# Substitutions in a minibinder against an Acetobacteraceae mobilization protein

A phenylalanine set between an arginine and a cluster of leucines is the most distinctive residue of this site on a mobilization protein from Acetobacteraceae. From that hydrophobic patch, the site runs along a helix rich in glutamines and charged residues. A 93-residue minibinder meets it with helices 1 and 3.

Target sequence: MSDTVQHKKSAKILAAEERLEQAKRALRDAKQAESRQQKKIADRQKIILGATLLNLAERDERFSLVIDELLNHLTREQDVRAFRDHGFVTPRPVNDHNSTTAEGLHTGT

Starting binder: NNGEGSAGGRARRRDIAEDLNIFFTEFAKNTLEYVKEFSKGDKRLVRRVKKIIKRYKRLIDASDSPKKIIKLIERFMEKTRKAFEAYLRAAAQ

A model of the two together, with the target as the first chain:
């Protein structure tokens, strides 16, 4: 059954199929290169952020509190970003300053 | 005078928010300098990043919540990253 189908392909069709596979590989490679570039940009932004914080902290002691706030939020954001990339998700905050009652979490949002 | 009794927390939040505003101003300046150097001063990208800076500066100026300002800084980073990605995509043709 499959044998007879293979026998029907012309050299022209086989050559077109080869060009298609080459284009698919080239597309995949281009996508990987773009993803690598995007990561480089994101990493550079983090370096600029850190350099800015350290520079300001060297000039003004009060920026030590700013550094702590920013570092805490950036660390937490890694976990939230995984959910956010899949759409609009409500983050699950730890809310003991809003309300100490854990029962509020049970009402379903 | 009610605000003075509980004002310790709000005043400290406002001081932190002001320091975050100062930080954002410096961070945006450093971001723009990086964009200019990497893109060899591409006018379209520089103008776009300047617009993003102006927008987020106004939003941050209007806020005295540290948590809100930190989220605005994060969104600023996302917007500038996407502008950079679009520039690179256009350059690659």
């Amino acid at each position: 059954m499959s044998d007879t189908v293979q026998h029907k392909k012309s050299a022209k069709i086989l050559a077109a199929e080869e060009r298609l596979e080459q284009a698919k590989r080239a597309l995949r490679d281009a996508k990987q290169a773009e993803s690598r570039q995007q990561k480089k940009i994101a990493d550079r932004q983090k370096i600029i952020l850190g350099a800015t914080l350290l520079n300001l902290a060297e000039r003004d002691e009060r920026f030590s509190l700013v550094i702590d706030e920013l570092l805490n939020h950036l660390t937490r954001e890694q976990d939230v970003r995984a959910f956010r990339d899949h759409g609009f998700v409500t983050p699950r905050p730890v809310n003991d300053h809003n309300s100490t009652t854990a029962e509020g979490l049970h009402t379903g949002t | 005078n009610n605000g003075e009794g509980s004002a310790g927390g709000r005043a400290r939040r406002r001081d932190i928010a002001e320091d975050l505003n100062i930080f954002f101003t410096e961070f945006a300046k450093n971001t723009l300098e990086y964009v200019k150097e990497f893109s060899k001063g591409d006018k379209r990208l520089v103008r776009r990043v300047k617009k993003i800076i102006k927008r987020y500066k106004r939003l941050i100026d209007a806020s005295d919540s540290p948590k809100k300002i930190i989220k605005l800084i994060e969104r600023f980073m996302e917007k500038t990253r996407k502008a950079f990605e679009a520039y690179l995509r256009a350059a690659a043709q």

All structures and effects described here come from computational assessment of the interface, with nothing measured in the laboratory. Each mutant is made from the current lead, initially the starting binder, and compared with it.

## F27I and R89M

Together, F27I and R89M leave predicted binding about the same. In the current lead, F27 on helix 1 rests against target I48 and L49, while R89 on helix 3 forms a salt bridge with target E34. The mutant cannot be placed reliably, so what replaces those contacts is unknown. Neither substitution is kept.

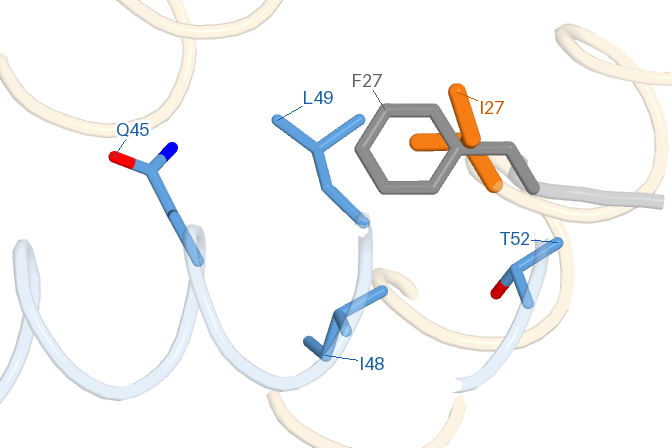
F27I beside target Q45, I48, L49 and T52, with the old side chain gray, the new one orange and target residues blue. The close-ups each come from a single predicted structure, whose polar contacts are dashed; some don't hold up in repeat predictions, and the text doesn't count them.

## F27V

F27V also ranks level with the current lead. Valine keeps target L49 but trades I48 for T52. Elsewhere, binder P66 reaches target E69, and binder L20 loses target L70. A smaller hydrophobic side chain seems adequate here but offers no advantage, and F27 stays.

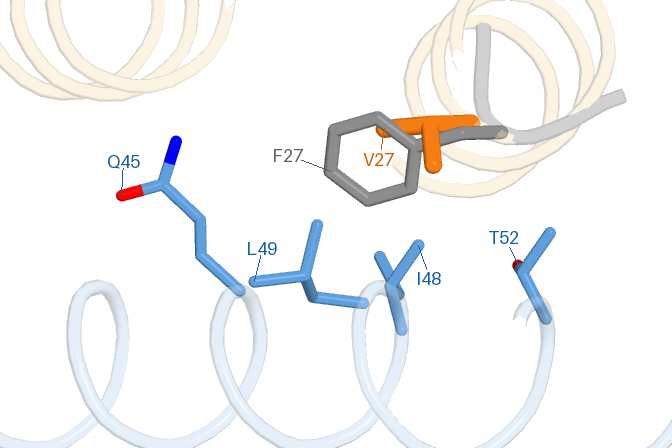
F27V with target Q45, I48, L49 and T52.

## Y34A and E78D

With Y34A and E78D, the modelled interaction gets weaker. Binder Y34 on helix 1 lies against target R44 and I48, whereas E78 on helix 3 has no consistent partner. Losing the ring is the likelier cause, though the substitutions are not separated and the mutant's placement is uncertain. Both are dropped.

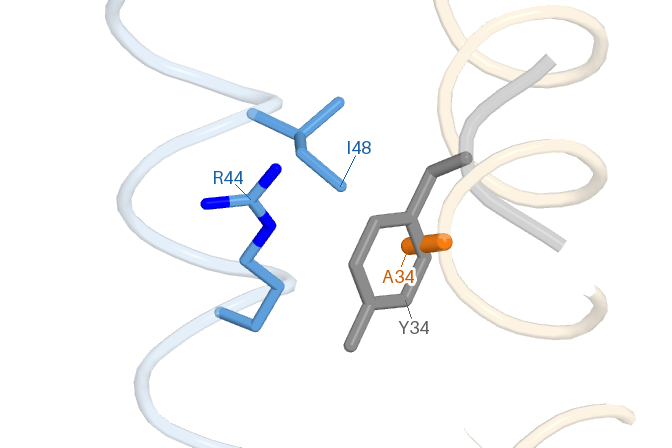
Y34A with target R44 and I48.

## M77A

The M77A mutant is predicted to bind worse and is set aside. Binder M77 on helix 3 leans on target Q45 and also makes a backbone hydrogen bond to it. Alanine could in principle keep that bond, which suggests that the side chain matters, although no dependable model of the mutant complex confirms this.

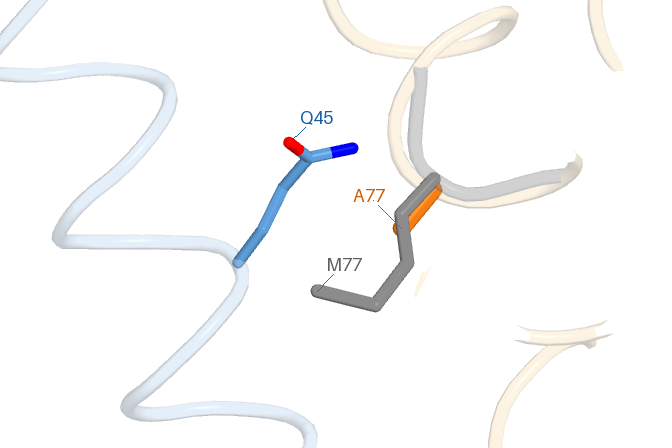
M77A laid onto the current lead's pose, with target Q45.

## M77T and R81Y

Combining M77T with R81Y reduces predicted binding, so the current lead stands. These positions sit a turn apart on helix 3, where M77 meets target Q45 and R81 meets target I41 and A42. Threonine is short and branched, and tyrosine less flexible than arginine. Either could spoil the fit, but the mutant's geometry is unresolved.

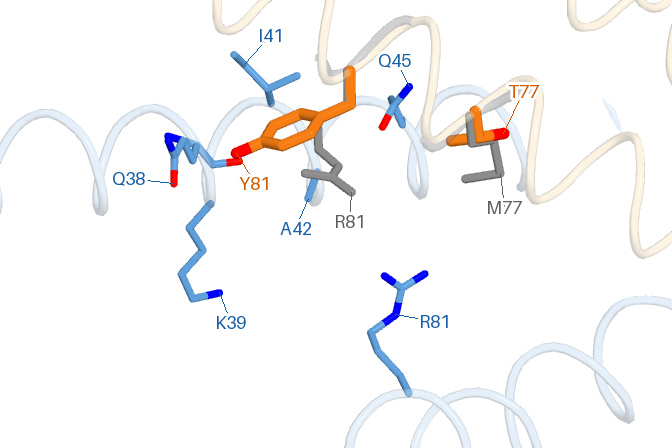
M77T and R81Y laid onto the current lead's pose, with target Q38, K39, I41, A42, Q45 and the target's own R81.

## F27E and M77L

The mutant carrying F27E and M77L ranks lower and is not retained. Glutamate puts a charge where phenylalanine covers target I48 and L49, and leucine puts a branched side chain next to target Q45. Burying a carboxylate is usually costly, but with two substitutions and no trustworthy pose, neither can be singled out.

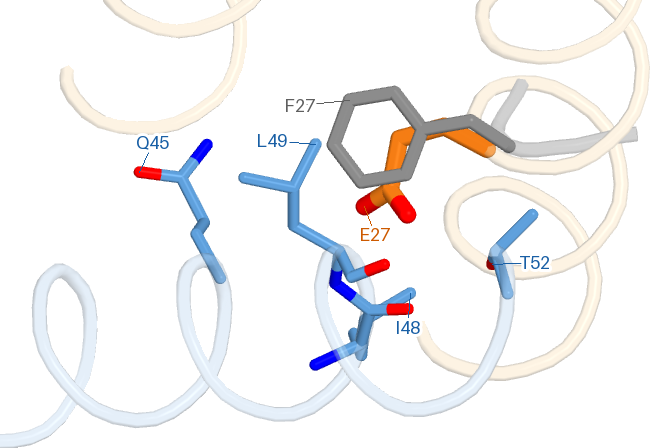
F27E laid onto the current lead's pose, with target Q45, I48, L49 and T52.

## R81P

R81P weakens the modelled interaction. It removes the long side chain that covers target I41 and A42, and proline lacks the amide hydrogen needed within a helix. Distortion of helix 3 is plausible, though the mutant's position on the target is unclear. Arginine stays.

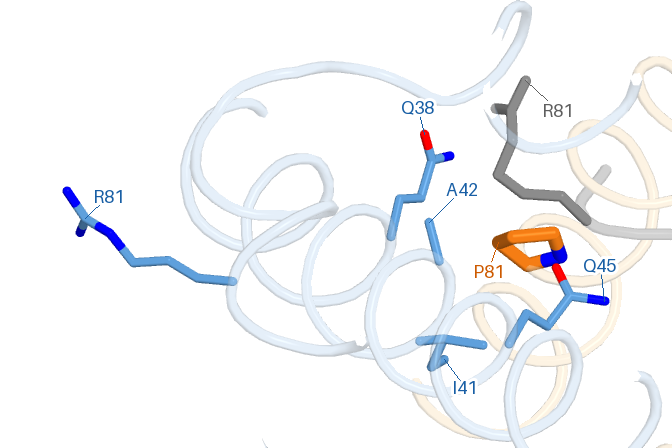
Binder R81P with target Q38, I41, A42, Q45 and R81.

## D19L

The D19L mutant is predicted to bind far better and becomes the current lead. Aspartate at this helix 1 position touches target R62, F63 and V66 and forms a salt bridge with R62. Leucine keeps the same neighbours without the bridge, and binder R81 gains a hydrogen bond to target Q45.

The likely explanation is that this spot is mainly hydrophobic, built from an aromatic ring, a valine and the aliphatic stem of an arginine. A carboxylate must shed water to sit there, a cost that the salt bridge may not repay. Leucine covers the surface without that penalty.

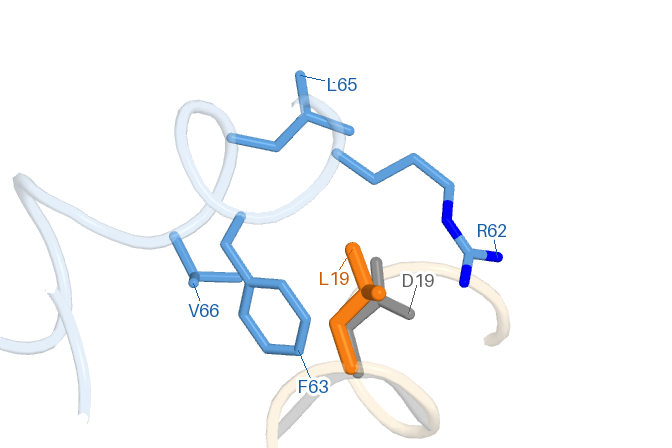
D19L with target R62, F63, L65 and V66.

## I70K and R81Y

Predicted binding is reduced when I70K accompanies R81Y, and neither is kept. Binder I70 on helix 3 contacts target E69 and H73, but lysine finds no lasting partner despite the nearby glutamate. Y81 covers target I41 and A42 but lacks arginine's hydrogen bond to Q45.

Helix 1 contacts also change: among other shifts, binder E26 gains a salt bridge with target R59, while binder L19 and L20 lose target V66. Any of these losses could contribute.

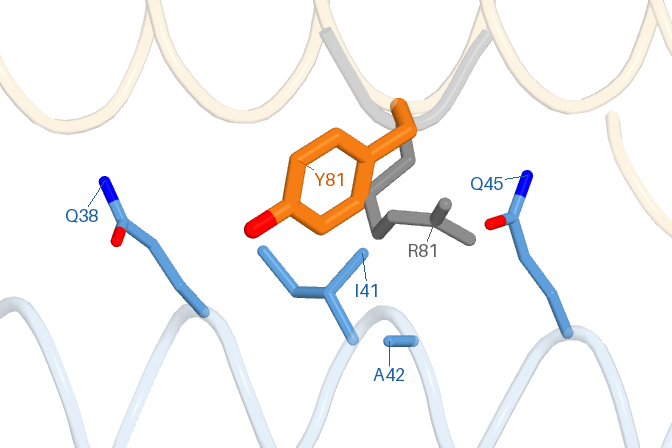
R81Y with target Q38, I41, A42 and Q45.

## E74L

E74L leaves the ranking essentially unchanged and is not adopted. The helix 3 glutamate only grazes target H73, and leucine merely brushes target H73 and L74. Binder R81 loses its hydrogen bond to target Q45. Position 74 appears too peripheral to reward a hydrophobic side chain.

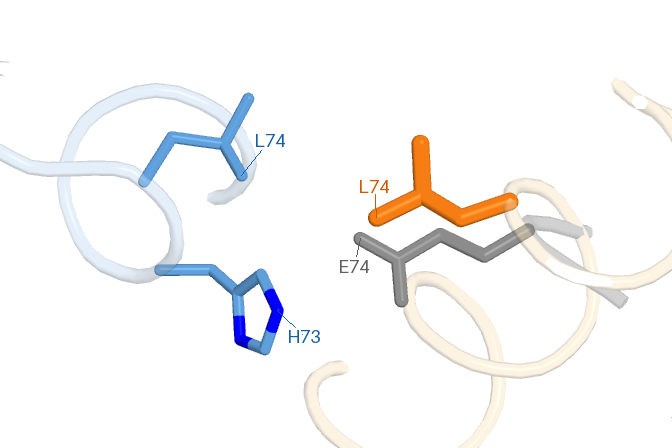
Binder E74L with target H73 and L74.

## Y34H

Predicted binding holds steady with Y34H. Histidine keeps tyrosine's contacts with target R44 and I48, while binder F38 reaches target R44 and binder E74 reaches target L74. A smaller ring apparently does the same job, and the current lead keeps Y34.

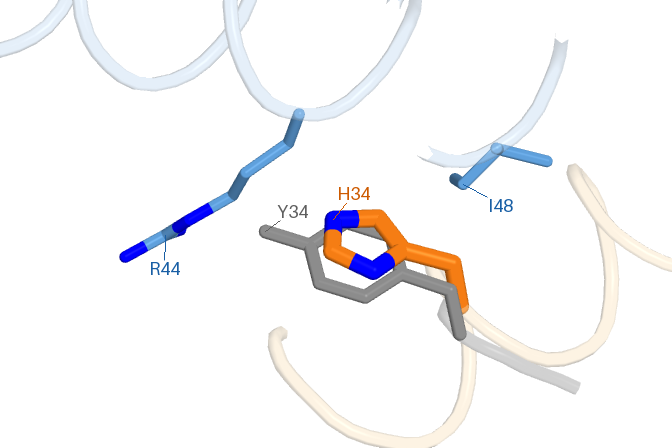
Y34H with target R44 and I48.

## F23L

With F23L, the modelled interaction gets stronger, and this mutant becomes the current lead. The helix 1 phenylalanine sits among target L49, T52, L53, L56 and L70, and leucine retains all but L70. Binder M77 exchanges target L49 for K46, and binder R81 loses its hydrogen bond to target Q45.

These contacts alone do not explain the gain. Leucine may fit the aliphatic cluster more comfortably than a broad, rigid ring.

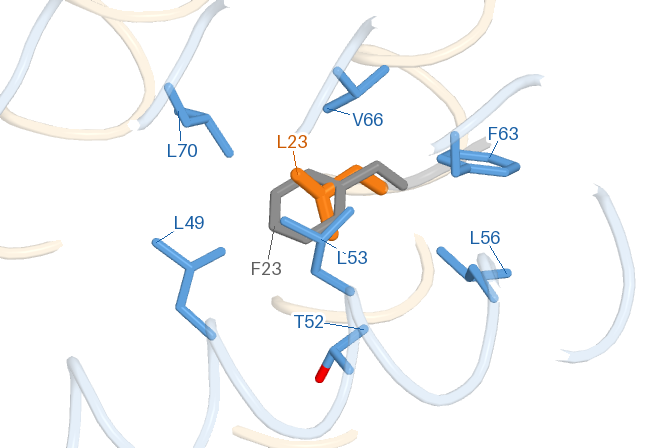
F23L with target L49, T52, L53, L56, F63, V66 and L70.

## T80H

T80H makes no appreciable difference to predicted binding. The helix 3 threonine hydrogen-bonds to target Q45, whereas histidine lies against that glutamine without the bond. One kind of contact may compensate for the other. T80 remains.

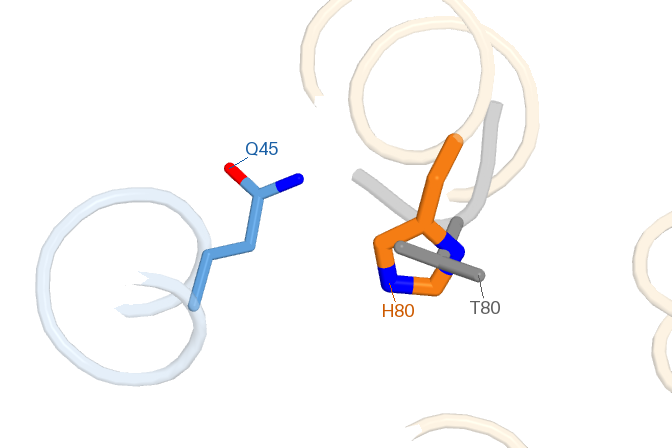
T80H with target Q45.

## E74L and E85I

The pair E74L and E85I ranks alongside the current lead and is not carried forward. Binder E74, which now hydrogen-bonds to target H73, sits near the like charge of target E77, and leucine gives up both interactions. Further along helix 3, isoleucine replaces E85's hydrogen bond to target Q38 with broader contact across E34, Q37, Q38 and I41. Gains and losses may cancel.

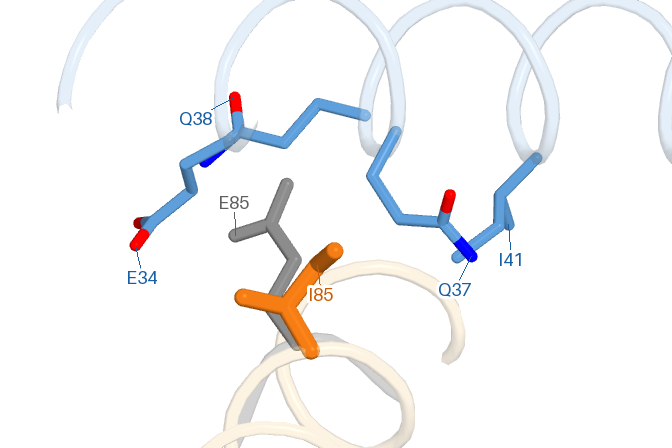
E85I with target E34, Q37, Q38 and I41, the old binder laid onto the new pose.

## K71N

After K71N, the modelled interaction is about as strong as before. The helix 3 lysine forms a salt bridge with target E77, while asparagine only skims target H73. The bridge seems to contribute little, as is common for ion pairs exposed to water. K71 stays.

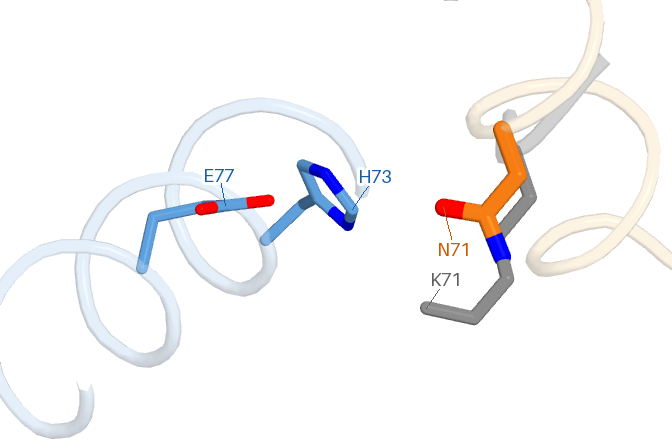
K71N with target H73 and E77.

## S6G and Y34W

S6G with Y34W leaves predicted binding unchanged, and neither is retained. Position 6 on helix 1 has no regular target contact with either residue. Tryptophan adds target I41 and Q45 to tyrosine's R44 and I48, but binder T80 loses its hydrogen bond to Q45. The larger ring may simply trade one interaction for another.

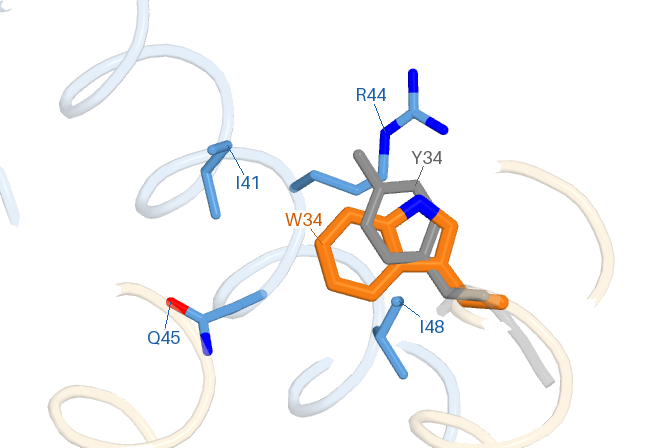
Y34W with target I41, R44, Q45 and I48.

## D15L and E85M

D15L and E85M together improve predicted binding, and both enter the current lead. On helix 1, D15 has no stable target contact, and leucine lightly touches target R62 and L65. Methionine at 85 gives up the hydrogen bond to target Q38 and spreads across E34, Q37, Q38 and I41. Binder R81 gains contact with target Q38 and recovers its hydrogen bond to Q45.

Neither substitution is tested alone. Isoleucine at 85 reaches the same residues in a mutant that ranks no higher, so that coverage is not a sufficient explanation. Methionine's flexibility or the removal of charge at 15 may matter.

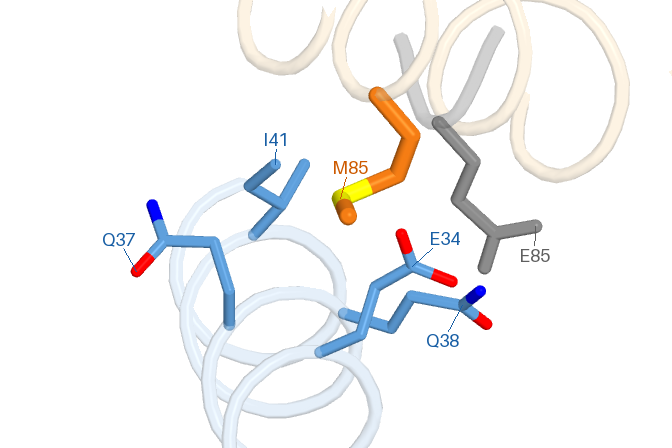
E85M with target E34, Q37, Q38 and I41.

## The resulting design

The best design carries D15L, D19L, F23L and E85M. It ranks far higher than the starting binder, and its interface is predicted with confidence.

Final binder: NNGEGSAGGRARRRLIAELLNILFTEFAKNTLEYVKEFSKGDKRLVRRVKKIIKRYKRLIDASDSPKKIIKLIERFMEKTRKAFMAYLRAAAQ

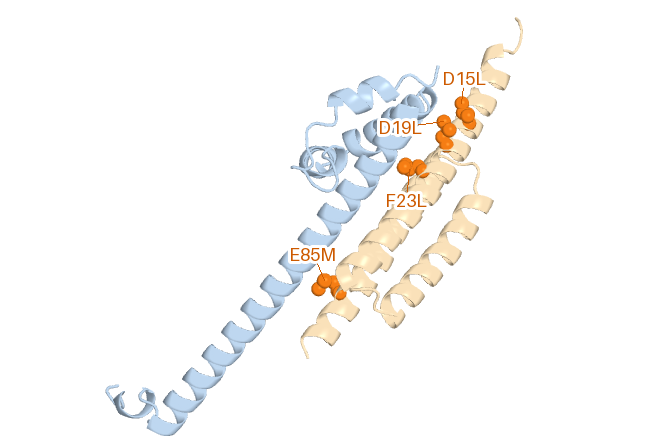
The whole final complex, with the target pale blue, the binder pale orange and side chains that differ from the start as orange spheres.

## What this target wants from a binder

On helix 1, the predictions favor leucine at 19 against target R62, F63 and V66, even at the price of a salt bridge, and leucine over phenylalanine at 23 against target L49, T52, L53 and L56. Position 27 accepts phenylalanine or a smaller hydrophobic residue. Position 34 tolerates rings of several sizes over target R44 and I48.

On helix 3, they favor keeping I70 against target E69, L70 and H73, and the long side chains of M77 and R81 around target Q45. Methionine at 85 is supported only in company with leucine at 15.

The predictions argue against aspartate at 19, alanine at 77 and proline at 81. Paired substitutions give less certain warnings about glutamate at 27, alanine at 34, lysine at 70, threonine or leucine at 77, and tyrosine at 81. The substitutions tried at 71, 74 and 80 bring no predicted gain.